# Designing a minibinder for ATP synthase subunit delta

The target is ATP synthase subunit delta from Alicyclobacillus.

Target sequence: MSTVVARRYTRGLFSYASEHGLVQDADRGLNAVAEALRQAPKFKALLEHPLISPDEKVAMVEKVFGQAVHPLVLRFLTLLIRRGRADQVLAVAESFHALAEEAEGLLSVGVETAFPLQESEVAELERRLGAALNKRVRAVVNVNQNLLAGLRIHVGHRVIDASLVGAVGQFARELAERSARRGA

Starting binder sequence: QRLTPEEFEERMRVGREMLEEFERLADRVFSGDGDEEDIEALALFYIVVYFHFKILFRYARRQ

Every structure here, and every gain, loss or lack of change in binding, is computed rather than measured.

## The two binder helices and their connecting loop

The first mutant changes binder Leu25 to His and Glu40 to Asp, and is predicted to weaken binding. In helix 1, Leu25 rests against target Phe171, whereas histidine only grazes target Ala172. In helix 2, the shorter aspartate loses both the packing on target Leu133 and the salt bridge to target Arg158. The pose also shifts, and either mutation could be responsible. The starting design remains the parent sequence, the best design so far and the basis of the next mutant.

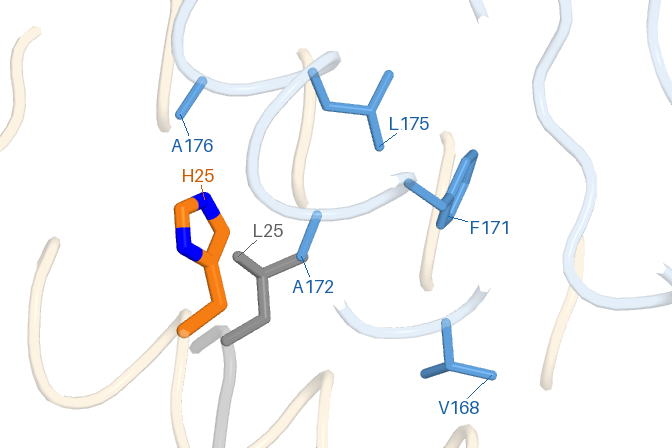
Leu25 to His near target Phe171 and Ala172, with the old side chain gray, the new one orange and target residues blue. These views use one predicted model apiece and draw its polar contacts as dashes; the description keeps to bonds found in a majority of the models.

Changing Leu44 to Tyr and His52 to Asn makes the design far less likely to bind, by the model. In the parent sequence, Leu44 lies against target Leu133 and Ile160, while His52 touches target Ala149 and hydrogen-bonds to the backbone of target Gly150. The mutant cannot be placed reliably, so crowding by tyrosine and insufficient reach by asparagine are only possibilities.

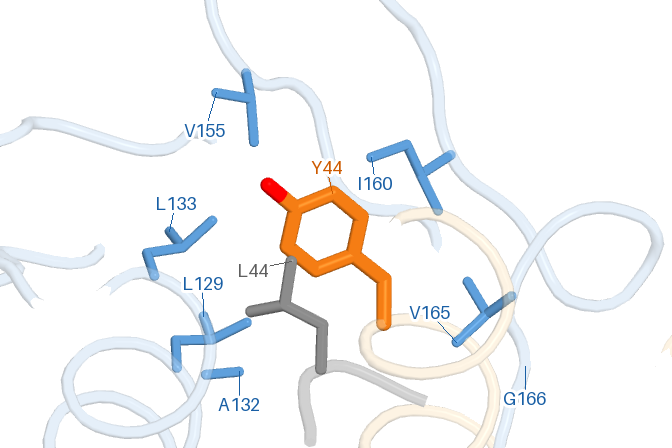
Leu44 to Tyr, with target Leu129, Leu133 and Ile160.

Val14 to Leu with Val29 to Ile leaves predicted binding about the same. Val14 only brushes target Leu148, whereas leucine packs against target Leu148, Ala149 and Ser163. Either residue at binder position 29 scarcely reaches target Leu175. The extra contacts bring no evident advantage, and neither mutation is kept.

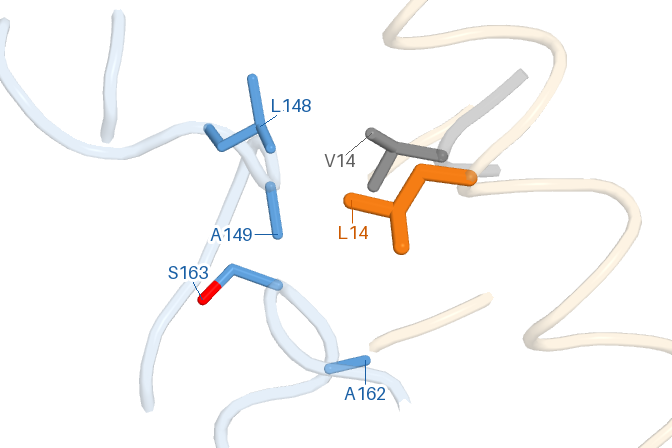
Val14 to Leu beside target Leu148, Ala149 and Ser163.

Glu17 to Ala with Gly34 to Pro is predicted to strengthen binding. Glu17 has only a marginal contact with target Val165, and alanine has no persistent contact. Binder position 34, in the loop, has none before or after, while binder Phe51 loses its packing on target Glu121. These contacts do not explain the gain. Alanine may favor the helix and proline may stiffen the loop, but their effects cannot be separated. Both mutations enter the parent sequence.

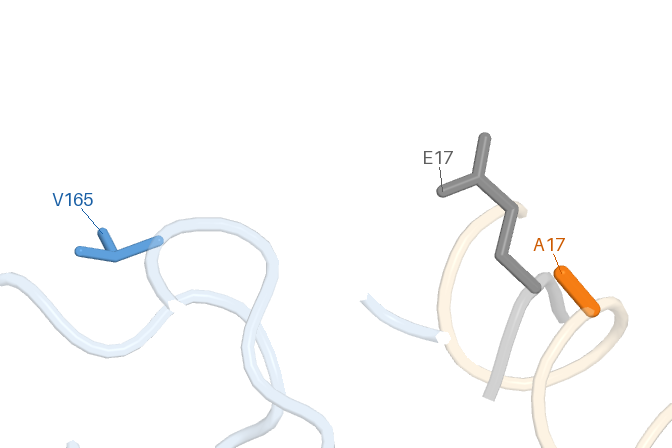
Glu17 to Ala, shown with target Val165.

## Helix 1 and the target loop around Leu148

The mutant carrying Glu10 to Asp and Met18 to Tyr is a poorer predicted binder. Binder position 10 exchanges a glancing contact with target Leu148 for packing on target Leu175 and a salt bridge to target Arg178. Tyrosine retains methionine's contacts with target Ala149 and Ala162 and adds target Val168. Binder Phe51 regains target Glu121, but binder Val14 and Val48 lose target Leu148 and Leu151, respectively. Those hydrophobic losses may outweigh the gains.

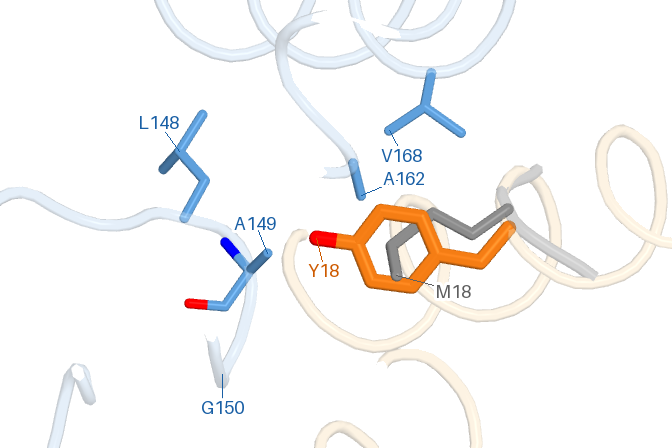
Met18 to Tyr near target Ala149, Ala162 and Val168, with the old binder superimposed on the new pose.

On its own, Arg11 to Lys is predicted to diminish binding. Arginine lies against target Phe115 and hydrogen-bonds to the backbone of target Leu147 and Leu148; lysine retains only the bond to Leu148. Elsewhere, binder Ala41 gains contact with target Phe171 and binder Val48 loses target Leu151. Since the charge is conserved, the result suggests that this loop suits arginine's broad guanidinium group, which can bridge neighboring backbone carbonyls.

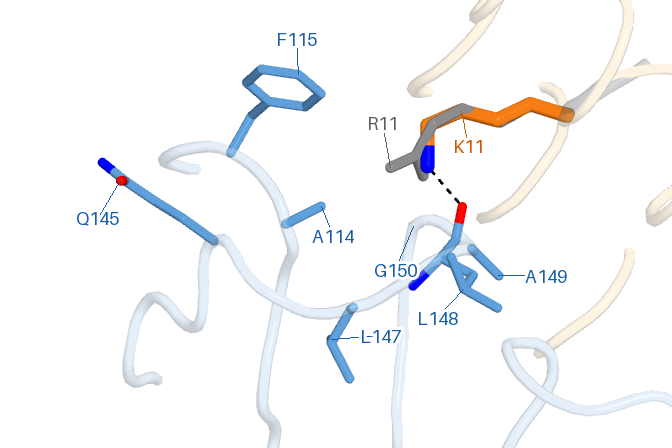
Arg11 to Lys, with target Phe115, Leu147 and Leu148.

Combining Arg11 to Tyr with Leu44 to Met is predicted to weaken binding greatly. Tyrosine still meets target Phe115 but makes neither of arginine's backbone hydrogen bonds. Methionine preserves leucine's contacts with target Leu133 and Ile160. The missing bonds are the likelier cause, in keeping with the lysine mutant, although methionine may also contribute.

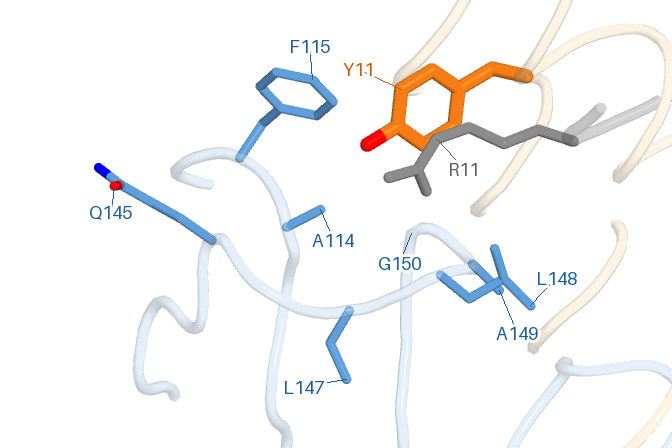
Arg11 to Tyr beside target Phe115, Leu147 and Leu148.

With Arg11 to Ile and Leu42 to Glu, the design is a much poorer predicted binder. No trustworthy pose emerges, so the new contacts are unknown. An isoleucine side chain cannot supply arginine's hydrogen bonds. Leu42 has no lasting target contact, but a charge there could disturb the binder's own fold.

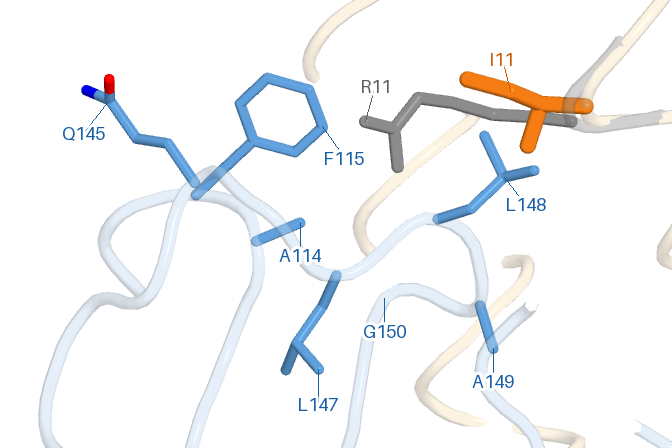
Arg11 to Ile near target Phe115 and Leu148, with the mutant superimposed on the parent's pose.

The single mutation Glu10 to Leu is predicted to boost binding. Glutamate only skims target Leu148, and leucine makes no consistent target contact, so the interface offers no direct explanation. Leucine may stabilize helix 1, or relieve repulsion among its many glutamates in a way that the earlier aspartate could not. Leu10 joins Ala17 and Pro34 in the parent sequence.

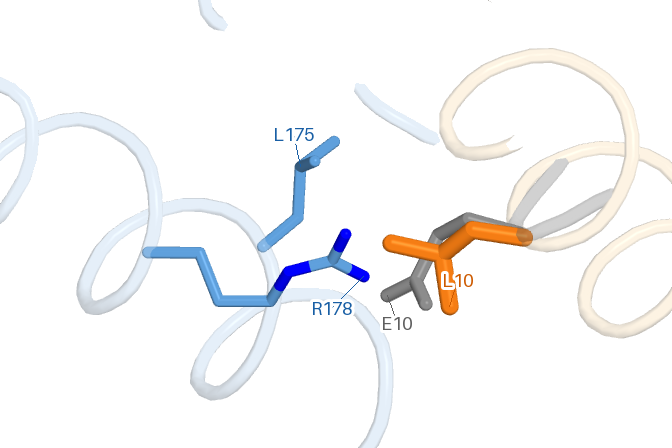
Glu10 to Leu, with target Leu175 and Arg178 and the old binder superimposed on the new pose.

## Helix 2 along the target's helix and strands

Arg58 to Asn has little effect on predicted binding. Arginine hydrogen-bonds to the backbone of target Pro116, packs against target Gln118 and Glu121, and forms a salt bridge with the latter. Asparagine engages only Glu121, through packing and a hydrogen bond. Binder Tyr50 loses its packing on target Glu124, but binder Leu56 now reaches target Phe115 and binder Arg62 reaches target Gln118, which may compensate. The parent sequence keeps arginine.

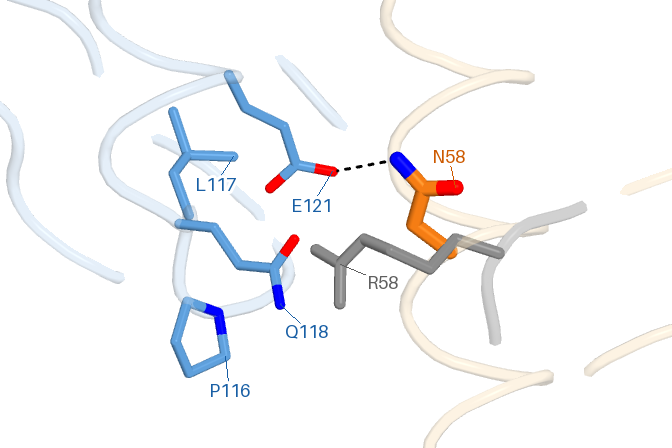
Arg58 to Asn, with target Pro116, Gln118 and Glu121.

A mutant with Leu3 to Ile and Ile47 to Thr is less likely to bind, by the model. Binder position 3 contacts target Phe115 either way. Ile47 spans target Arg128 and Leu129, whereas the smaller, more polar threonine reaches only Leu129. Reduced nonpolar coverage of this target helix is a plausible cause, though neither mutation is tested alone.

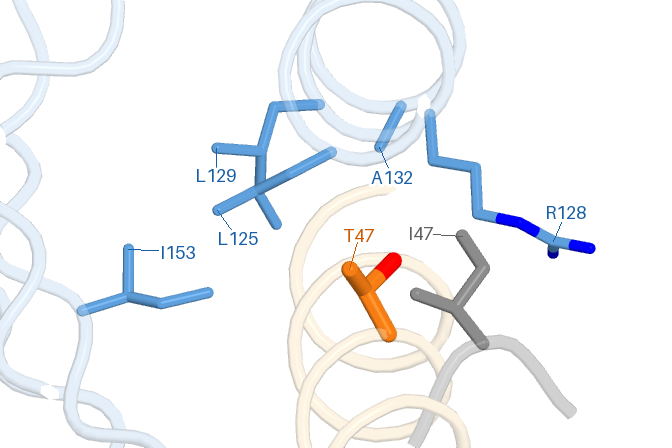
Ile47 to Thr beside target Arg128 and Leu129.

Val48 to Asp together with Arg58 to Phe is predicted to diminish binding. Valine sits against target Leu151 and Ile153. Aspartate contacts target Gly150, Leu151 and Ala162 and bonds to the backbone of the latter two, but it brings a charge into a hydrophobic site, close to the like-charged target Asp161. Of the Arg58 contacts, phenylalanine keeps only target Gln118. Binder Arg11 also loses its bond to target Leu147, and binder His52 switches its backbone bond from target Ala149 to Gly150. The new bonds probably fail to offset the repulsion and lost interactions.

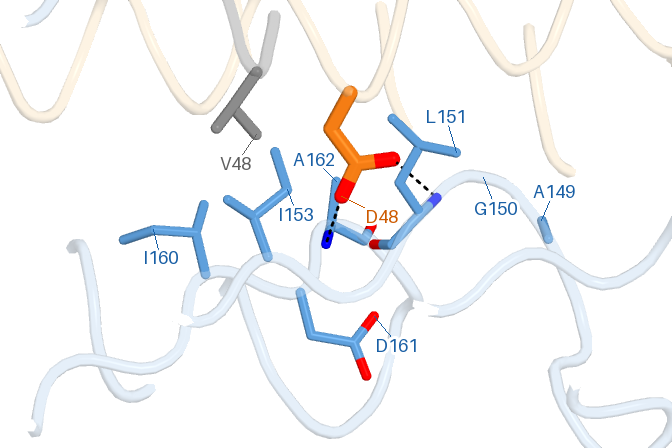
Val48 to Asp among target Leu151, Ile153, Asp161 and Ala162.

Mutating Phe45 to Leu and Arg58 to Lys gives a poorer predicted binder. Phenylalanine packs against target Ala162, while leucine only grazes it and target Ile160. Lysine preserves the salt bridge to target Glu121 but none of arginine's other interactions. Binder Tyr50 loses its packing on target Glu124, and the bond from binder His52 again moves to target Gly150. Looser packing at either mutated site could account for the decline.

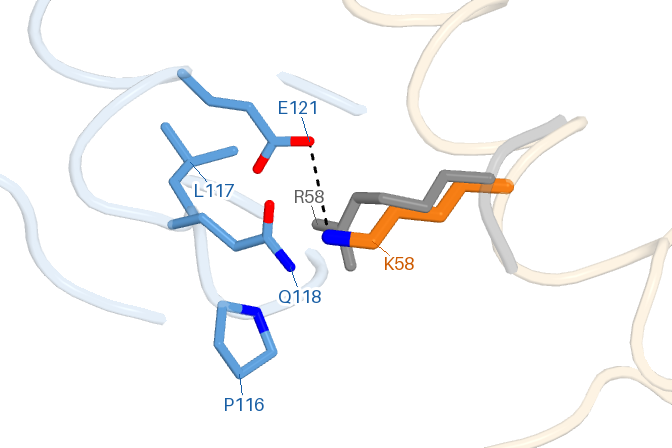
Arg58 to Lys near target Pro116, Gln118 and Glu121.

## The target surface around Ile160 and Val165

Predicted binding is essentially unchanged by Ala17 to Gly and Glu21 to Asp. Glycine gives up alanine's faint contact with target Val168, while binder position 21 moves its packing from target Val165 to Val168. This edge of the interface seems to tolerate small rearrangements, and the parent sequence stays as it is.

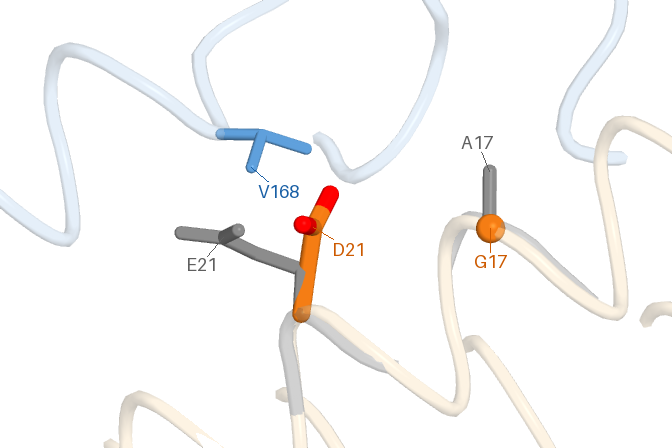
Glu21 to Asp and Ala17 to Gly near target Val168, with the old binder superimposed on the new pose.

Glu21 to Ile with Arg58 to Tyr is predicted to weaken binding sharply. In the parent sequence, Glu21 touches target Val165 and Arg58 engages target Pro116, Gln118 and Glu121. The mutant has no dependable pose to compare. Tyrosine cannot form arginine's salt bridge, but neither can the tolerated asparagine, so lost charge alone is an unlikely explanation. The bulky ring, the branched isoleucine or both may be responsible.

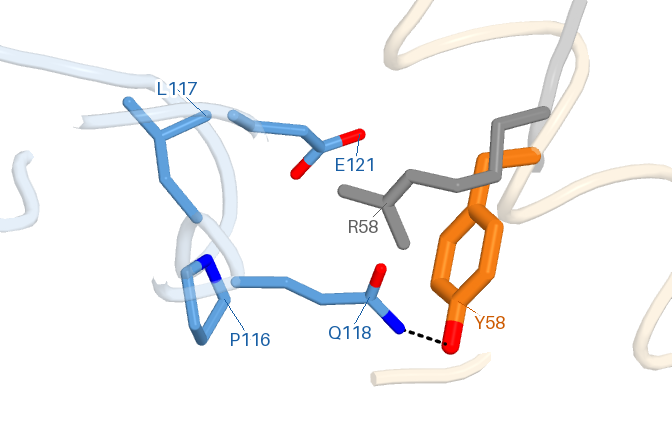
Arg58 to Tyr, with target Pro116, Gln118 and Glu121.

Ala41 to Phe with Val48 to Ile yields a better predicted binder. Alanine has no regular target contact, whereas phenylalanine reaches target Ile160. Isoleucine keeps valine's contacts with target Leu151 and Ile153 and also extends to Ile160. Binder His52 packs against target Gly150 and moves its backbone bond there, a switch also seen in poorer mutants. Fuller hydrophobic coverage of the target's strands is therefore the likelier explanation, with no way to credit either mutation alone. Both are carried into the parent sequence.

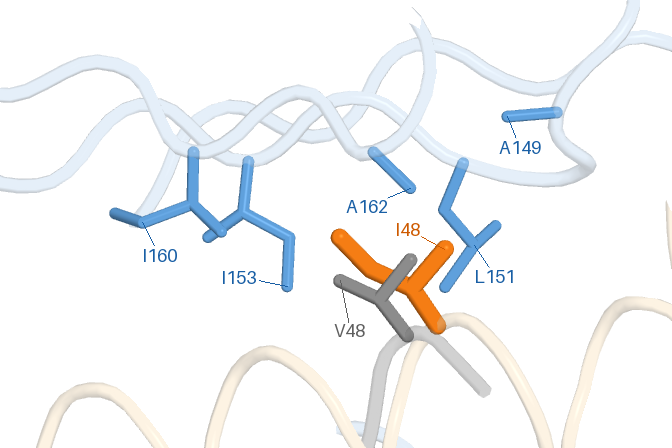
Val48 to Ile among target Leu151, Ile153 and Ile160.

The mutant with Glu21 to Phe and Arg62 to Asn is about as likely to bind as the parent sequence, by the model. Phenylalanine rests on target Val165 as glutamate does, and asparagine loses only a slight contact with target Gln118. Neither original charge appears essential, and the mutations are not retained.

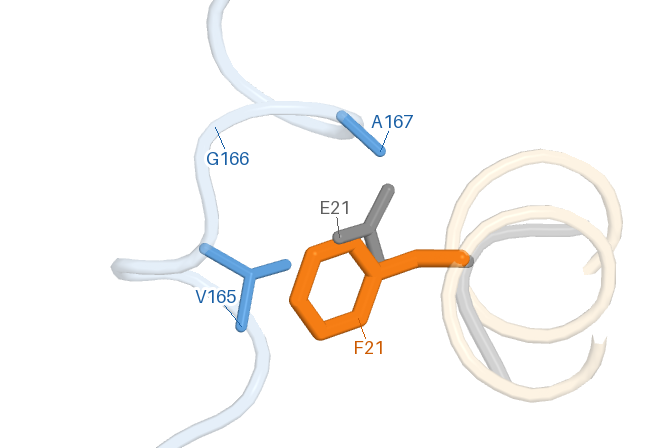
Glu21 to Phe beside target Val165, Gly166 and Ala167.

## The interface as a whole

The best design carries Glu10 to Leu, Glu17 to Ala, Gly34 to Pro, Ala41 to Phe and Val48 to Ile, and is a far better predicted binder than the starting design. Its interface is modelled with confidence.

Final binder sequence: QRLTPEEFELRMRVGRAMLEEFERLADRVFSGDPDEEDIEFLALFYIIVYFHFKILFRYARRQ

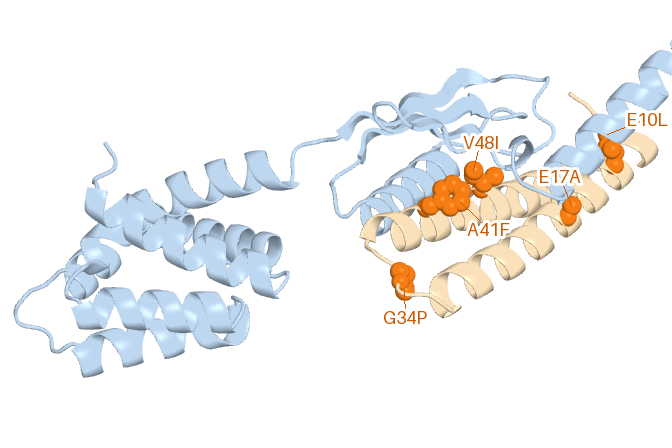
The final complex, with the target pale blue, the binder pale orange and side chains that differ from the start as orange spheres.

The predictions favor a binder with a well-filled hydrophobic face on helix 2. Binder Phe41, Leu44 and Ile48 cover target Leu133, Leu151, Ile153 and Ile160, with binder Phe45 beside them on target Ala162 and Val165. Binder Ile47 and Phe51 lie along the target helix around Arg128, and binder Leu3, Ile55 and Tyr59 gather around target Phe115.

Around this core, the favored designs place polar groups against exposed backbone and complementary charges. The clearest preference is for arginine at binder position 11, bonding to the backbone of target Leu147 and Leu148. Binder His52 bonds to the backbone of target Gly150, while binder Glu40, Lys54 and Arg58 pair with target Arg158, Glu124 and Glu121, respectively. Asparagine is also tolerated at binder position 58, as are aspartate and phenylalanine at 21. Some of these roles, including those of Phe51 and Lys54, rest on modelled contacts alone.

The predictions also favor Leu10 and the combination of Ala17 and Pro34, perhaps through the binder's own stability. They disfavor replacing Arg11 and, on the less certain evidence of paired mutations, an acid at binder position 48, smaller side chains at 40, 45, 47 or 52, and aromatic rings at 44 or 58.